A tryptophan stands out among the many glutamates of this site on ADP-ribose pyrophosphatase, from unclassified Halobacteriales. Our binder is a 68-residue minibinder. Nothing here is measured in a lab: both the structures and the effects of mutations are computed.

Target: MSRGTEAVERRLIALRKSYEVPVERETYDLDERGHERALERREWGVVGTARVWVERDGAALLVREVGRPETWGVPGGLVEPDESVVEAGRREVREETGVDCEPFDVAYAHRAVLSPPGDDPDIEELAVAFLGRYRDGDVRPEPGEIRDVAWFRSLPASVRPPADRLGATRL

Starting binder: MEGYSPSVRKRFFKALKKKQRVERPAEENPTEESAKFLSLFKKLSKLAFKGEYTPELEKVLEEVLNFN

Predicted structure:
Amino acid sequence: MSRGTEAVERRLIALRKSYEVPVERETYDLDERGHERALERREWGVVGTARVWVERDGAALLVREVGRPETWGVPGGLVEPDESVVEAGRREVREETGVDCEPFDVAYAHRAVLSPPGDDPDIEELAVAFLGRYRDGDVRPEPGEIRDVAWFRSLPASVRPPADRLGATRL
Amino acid sequence: MEGYSPSVRKRFFKALKKKQRVERPAEENPTEESAKFLSLFKKLSKLAFKGEYTPELEKVLEEVLNFN
């Protein structure tokens, strides 16, 4: 019996009120450390993540984190219990980059089934990637968290998921 | 977490986000700084789940959020 299925389903139902939501599903085997991290997210009431591929004039907004400066990624983060998935996406983009964006579509919703070692139940989480457009704001990397924010007309040499996937179709 | 104000809960989730960003590189290359941060976060988590917003909790939360 999986933990978090009900919470994931509630989030998907809510998303479908505004978006067509292509859902994909994948199982991941967790080691003990990964299991501890998943249990922590559950304890804090976190169901998953939201990221927004923000476009402006043929370019996409990417970030690189202070602690991970070698690679560029799509801005986003955890969905908090008191907000919707789309609200989380908007908030994370604003916090990390200074940009206000308008999510207009869901590129995919990834249902992750996290399978711990032993007999402990699986844990379900949801990772949502939105497509969005620039609305307002000047680029300002989040102090202490984001090393750099930039607009790219083509992907930089080193990216991490989902920037590779989204850039392959959008750029 | 339900017993805290919305503004306090937002600060808790900022702390959780920061912890996850520190934790990933620290698994590959631990440092004194990352160990100190993760120990501090563990203290925060224990205090936060007691459900009472005390001066000690506030102090530890500020230390986590302002950690360099």

The binder's first helix runs along the site, and its second helix meets the target around Trp44. Each variant mutates the binder's current lead and is compared with it.

## Positions 23 and 25

Problem: What happens with aspartate in place of Glu23 and glutamine in place of Pro25?

Solution: Predicted affinity is higher, and both mutations carry forward. Asp23 still rests against target Arg37, while Gln25 settles against target Gly67, which proline only grazed. Glutamine may also suit the first helix better, though either mutation could be responsible.

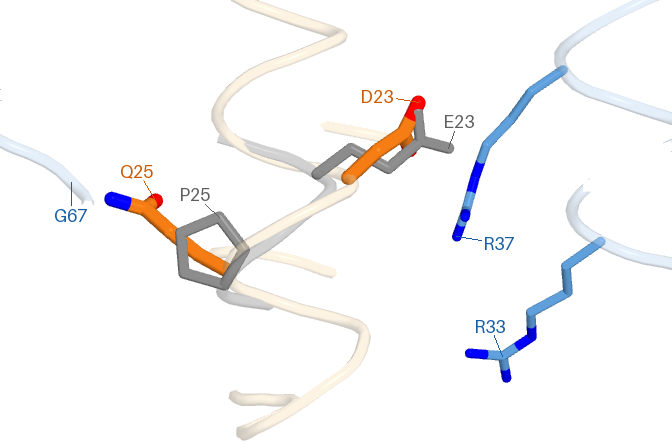
Positions 23 and 25 near target Arg37 and Gly67, with old side chains gray, new ones orange and target residues blue. Dashes in these pictures mark polar contacts in a single prediction; only those that persist from model to model count as bonds in the text.

## Positions 19 and 24

Problem: What about isoleucine in place of Lys19 and lysine in place of Arg24?

Solution: The pair is predicted to be deleterious. The binder shifts, and these positions lose their salt bridges to target Glu40 and Glu65, a plausible cost on an acidic surface.

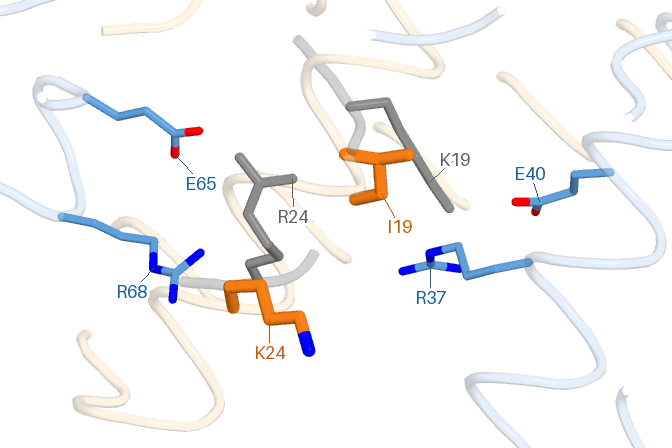
Ile19 and Lys24 with target Arg37, Glu40, Glu65 and Arg68.

## Position 18

Problem: Does glutamine in place of Lys18 matter?

Solution: Predicted affinity is lower. Both side chains only brush target Glu145, so contacts explain little, although losing positive charge may hurt.

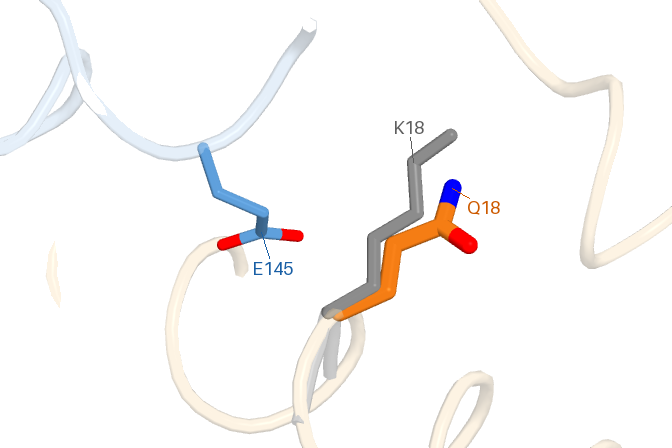
Gln18 beside target Glu145.

## Positions 25 and 41

Problem: How does leucine fare in place of both Gln25 and Phe41?

Solution: This variant is expected to be a much weaker binder, with no reliable docked structure. Gln25 lay against target Gly67 and Phe41 against target Trp44, and either change could be the cause.

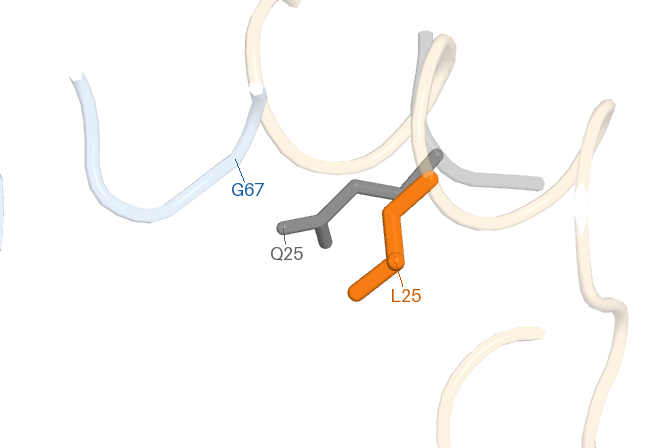
Leucine in place of Gln25, with target Gly67.

## Position 12

Problem: What does leucine do in place of Phe12?

Solution: It is predicted to be beneficial and joins the current lead. Leucine keeps the contact with target Trp44, while binder Lys17 gains packing against target Glu92 and binder Arg21 a salt bridge to target Glu96. The smaller side chain may let the helix seat better.

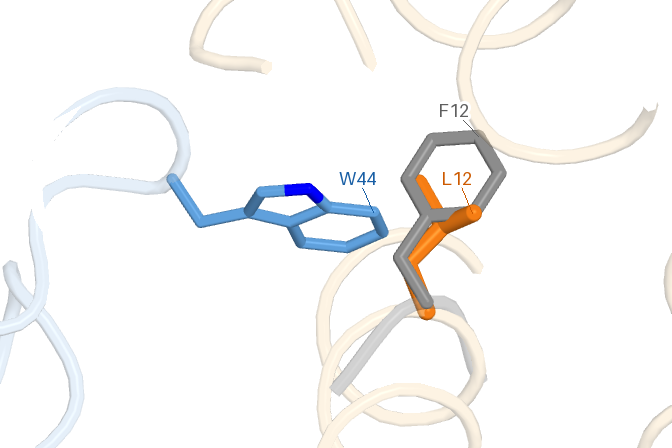
Leu12 beside target Trp44.

## Positions 9 and 41

Problem: What follows from histidine in place of Arg9 and isoleucine in place of Phe41?

Solution: Predicted affinity is far lower, and the binder finds no convincing placement. The pair removes both the arginine that paired with target Asp82 and an aromatic partner of target Trp44.

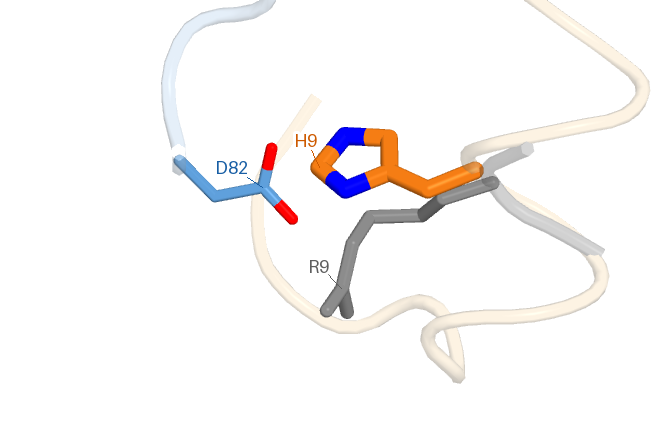
Histidine in place of Arg9, with target Asp82.

## Positions 25 and 45

Problem: What about tyrosine in place of Gln25 and glycine in place of Ser45?

Solution: Together they are predicted to be neutral and are not kept. Tyr25 adds a hydrogen bond to target Glu65 and packing against target Arg68, while position 45 still only skims target Trp44. Glycine's tendency to loosen a helix might offset the gains.

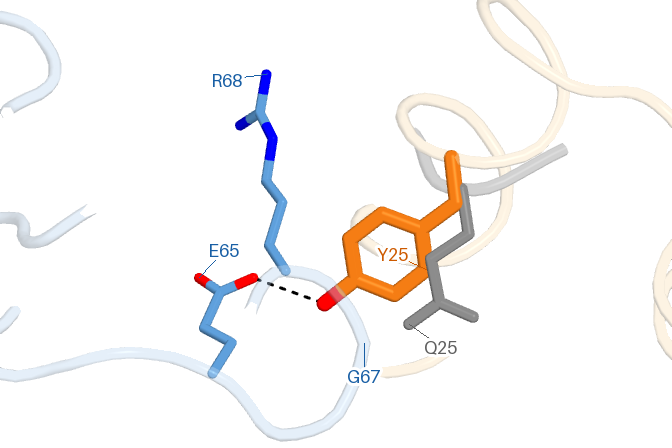
Tyr25 with target Glu65, Gly67 and Arg68.

## Positions 13 and 41

Problem: How do tyrosine in place of Phe13 and arginine in place of Phe41 fare?

Solution: The variant is expected to be a weaker binder. Tyr13 retains phenylalanine's packing and adds a hydrogen bond to the backbone of target Trp44. Arg41 leaves that tryptophan for a salt bridge with target Glu36, possibly a poor trade.

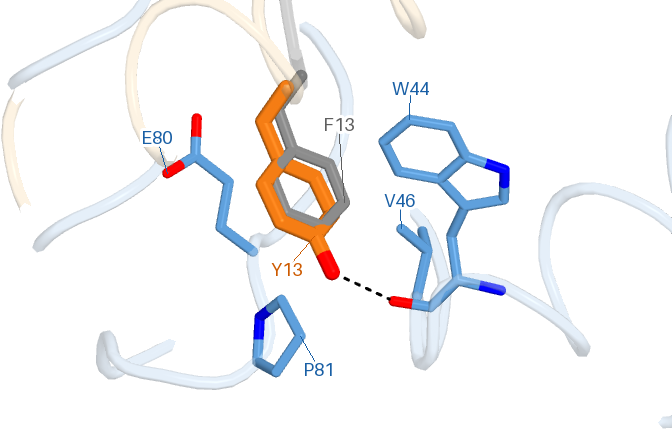
Tyr13 with target Trp44, Val46, Glu80 and Pro81.

## Positions 9 and 17

Problem: What happens with glutamate in place of both Arg9 and Lys17?

Solution: The reversals are predicted to be harmful. Salt bridges give way to likely repulsion, with Glu9 near target Asp82 and Glu17 near target Glu92 and Glu95. A new hydrogen bond from Glu17 to the backbone of target Leu78 apparently cannot compensate.

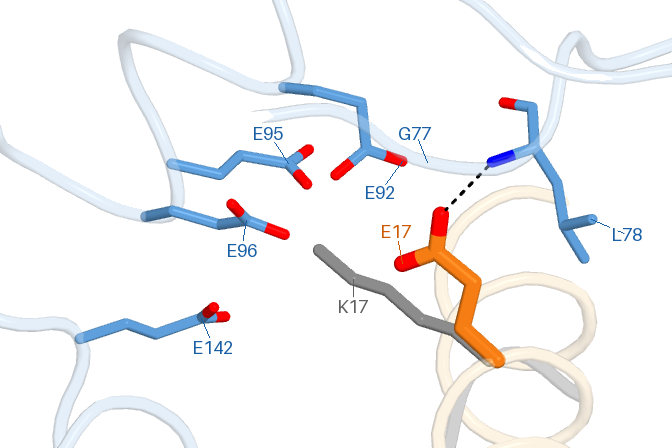
Glu17 with target Leu78, Glu92, Glu95, Glu96 and Glu142.

## Position 21

Problem: What does leucine do in place of Arg21?

Solution: Predicted affinity is lower. Arginine forms salt bridges with target Glu65, Glu96 and Glu145, whereas leucine merely leans on Glu145. This acidic cluster seems to want a positive partner.

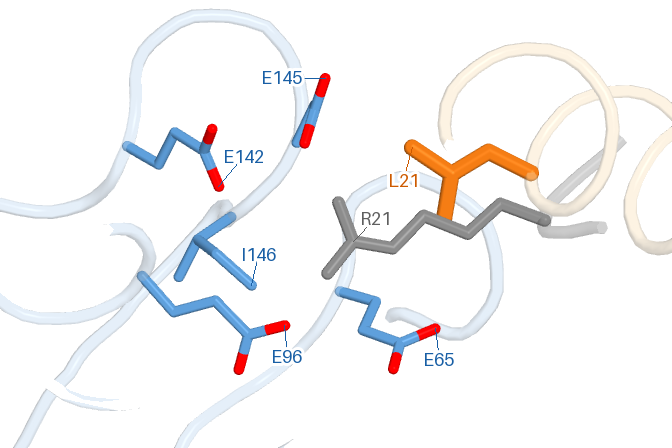
Leu21 with target Glu65, Glu96 and Glu145.

## Positions 24 and 27

Problem: What about glutamine in place of Arg24 and tyrosine in place of Glu27?

Solution: Predicted affinity is about the same, so the current lead stays. Salt bridges to target Glu65 and Arg37 disappear, but so does the like-charge encounter between Arg24 and target Arg68, and Tyr27 meets target Arg33. These effects may cancel.

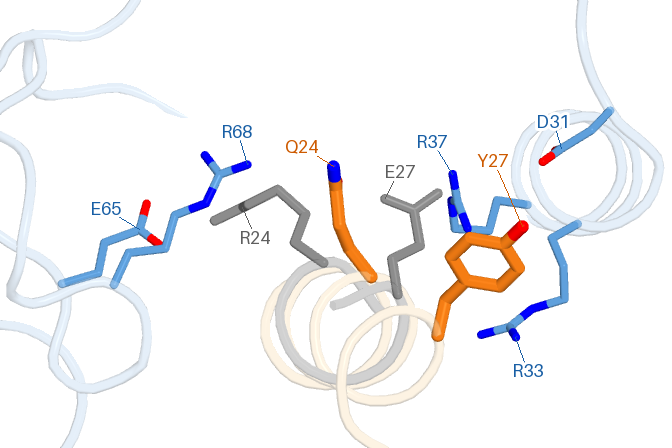
Gln24 and Tyr27 with target Arg33, Arg37, Glu65 and Arg68.

## Positions 12 and 13

Problem: What follows from histidine in place of Leu12 and tyrosine in place of Phe13?

Solution: The pair is predicted to be strongly deleterious. Both still touch target Trp44, but the contacts that arrived with Leu12 vanish. Polar groups may suit this greasy patch poorly, even though Tyr13 again makes its hydrogen bond.

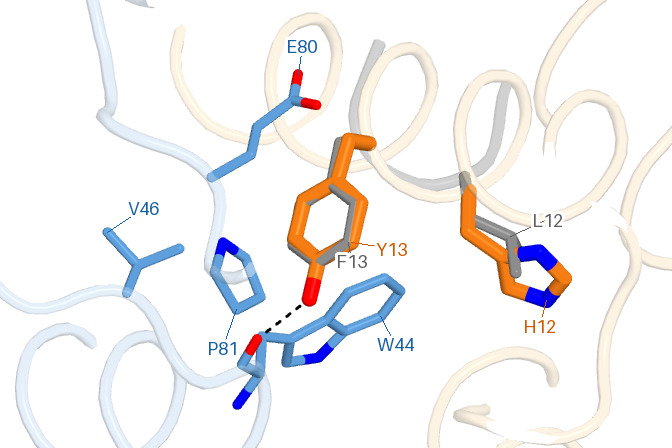
His12 and Tyr13 with target Trp44, Val46, Glu80 and Pro81.

## Positions 16 and 19

Problem: How do lysine in place of Leu16 and tyrosine in place of Lys19 fare?

Solution: Expect a weaker binder. Lys16 takes over the salt bridge to target Glu40, with which Tyr19 now makes a hydrogen bond. Position 16, however, loses target Leu78 and brings a charge beside target Trp44, which may be costly.

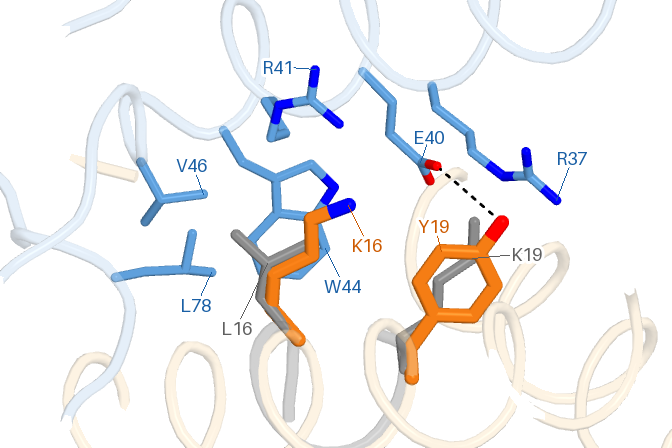
Lys16 and Tyr19 with target Glu40, Trp44, Val46 and Leu78.

## Positions 16 and 49

Problem: What happens with arginine in place of Leu16 and tyrosine in place of Phe49?

Solution: Predicted affinity is much lower, and no dependable complex emerges. Both original residues lay against target Trp44, so added polarity there is a plausible cause.

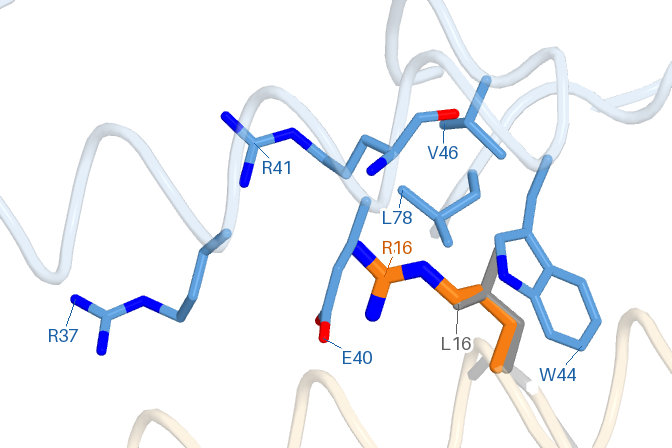
Arginine in place of Leu16, with target Trp44, Val46 and Leu78.

## Positions 1 and 10

Problem: What about alanine in place of Met1 and tyrosine in place of Lys10?

Solution: This variant is predicted to be very harmful. Ala1, in the opening loop, still touches target Trp44 but offers less surface. Tyr10 gives up lysine's salt bridge to target Glu95. Either could contribute.

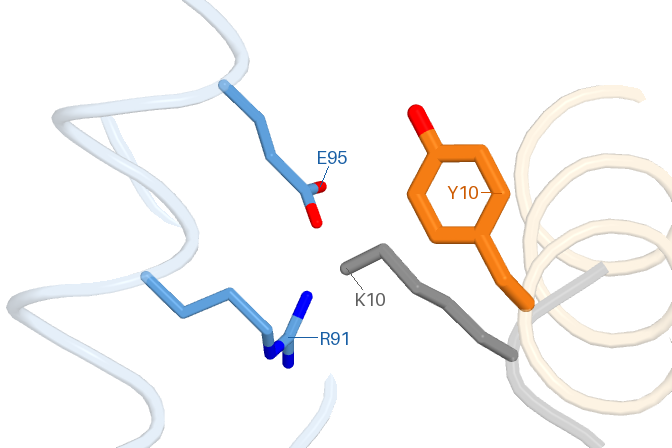
Tyr10 with target Arg91 and Glu95.

## Positions 16 and 41

Problem: What follows from aspartate in place of Leu16 and threonine in place of Phe41?

Solution: A far weaker binder is expected, and its placement is uncertain. Small polar side chains replace hydrophobic partners of target Trp44, probably leaving its ring poorly covered.

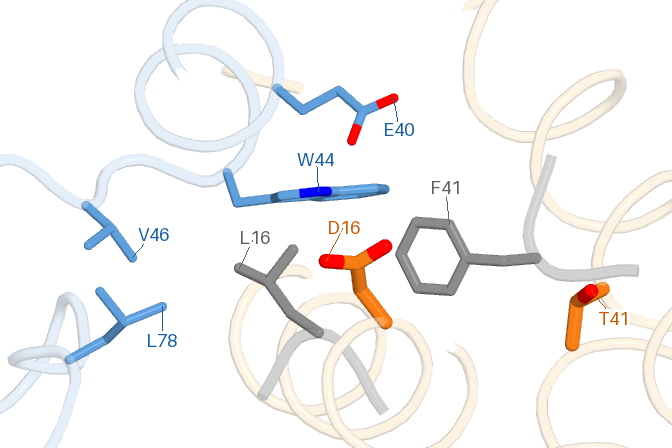
Aspartate in place of Leu16 and threonine in place of Phe41, with target Trp44 and Leu78.

## Position 23

Problem: Does glutamine in place of Asp23 matter?

Solution: Predicted affinity is sharply lower. Glutamine removes a like charge near target Glu40 but hardly reaches target Arg37, and binder Lys17 and Arg21 lose contacts too. Aspartate's fit against the arginine may help position the helix.

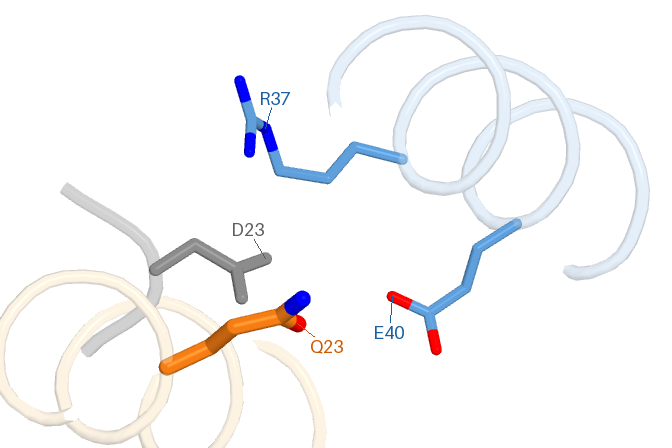
Gln23 with target Arg37 and Glu40.

## Positions 20 and 45

Problem: How do aspartate in place of Gln20 and glutamate in place of Ser45 fare?

Solution: They are predicted to be helpful, and both enter the current lead. Asp20 keeps the contact with target Leu78. Glu45 reaches from the second helix to hydrogen-bond with target Trp44, which serine only grazed. That may outweigh its like charge near target Glu40, though neither mutation is tried alone.

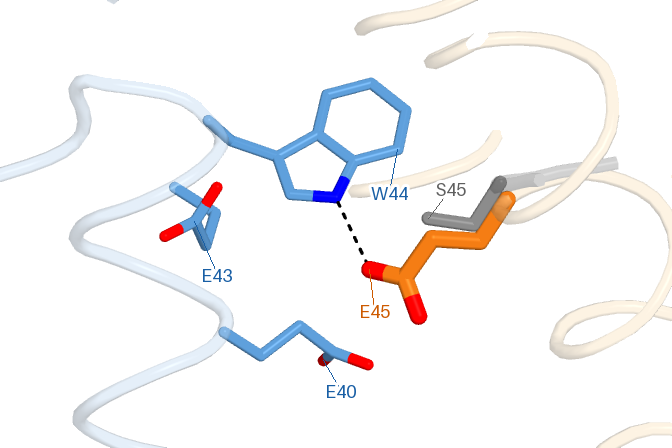
Glu45 with target Glu40, Glu43 and Trp44.

## Position 16

Problem: What does phenylalanine do in place of Leu16?

Solution: It is predicted to be deleterious. The ring keeps target Trp44 and Leu78 and adds target Glu40, Arg41 and Val46, but binder Lys18 and Arg21 lose salt bridges to target Glu145 and Glu142, respectively. Extra bulk may nudge the helix away from those glutamates.

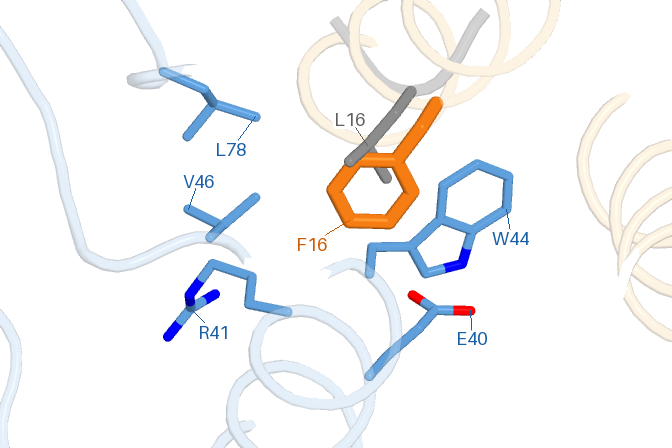
Phe16 with target Glu40, Arg41, Trp44, Val46 and Leu78.

## What this target wants

The best design carries Leu12, Asp20, Asp23, Gln25 and Glu45, and its predicted affinity is far higher than the starting binder's.

Final binder: MEGYSPSVRKRLFKALKKKDRVDRQAEENPTEESAKFLSLFKKLEKLAFKGEYTPELEKVLEEVLNFN

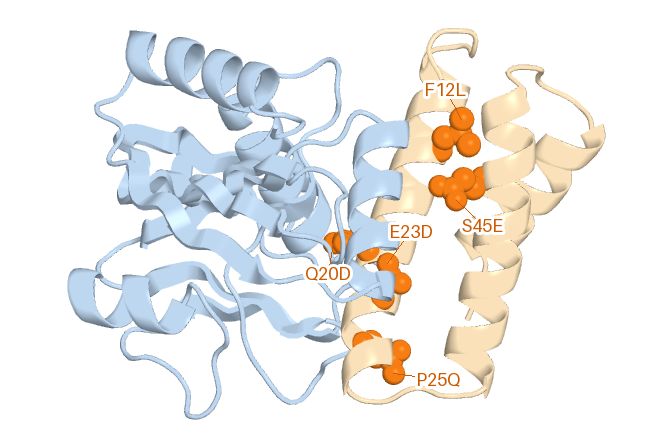
The final complex, with the target pale blue, the binder pale orange and side chains that differ from the start as orange spheres.

The predictions favor a hydrophobic collar around target Trp44, made of binder Met1, Leu12, Phe13, Leu16, Phe41 and Phe49, with Glu45 adding a hydrogen bond. Size matters: leucine is preferred to phenylalanine at both 12 and 16. Every variant replacing Phe41 fares worse, though each carries another mutation.

Along the first helix, the predictions favor positive side chains facing the target's acids. Single mutations support Lys18 and Arg21, and paired ones suggest keeping Arg9, Lys10, Lys17 and Lys19. Opposite target Arg37, aspartate is favored at binder position 23.

They argue against making the collar's hydrophobic residues polar, stripping positive charge from the first half of that helix, and assuming that more contacts mean a better design.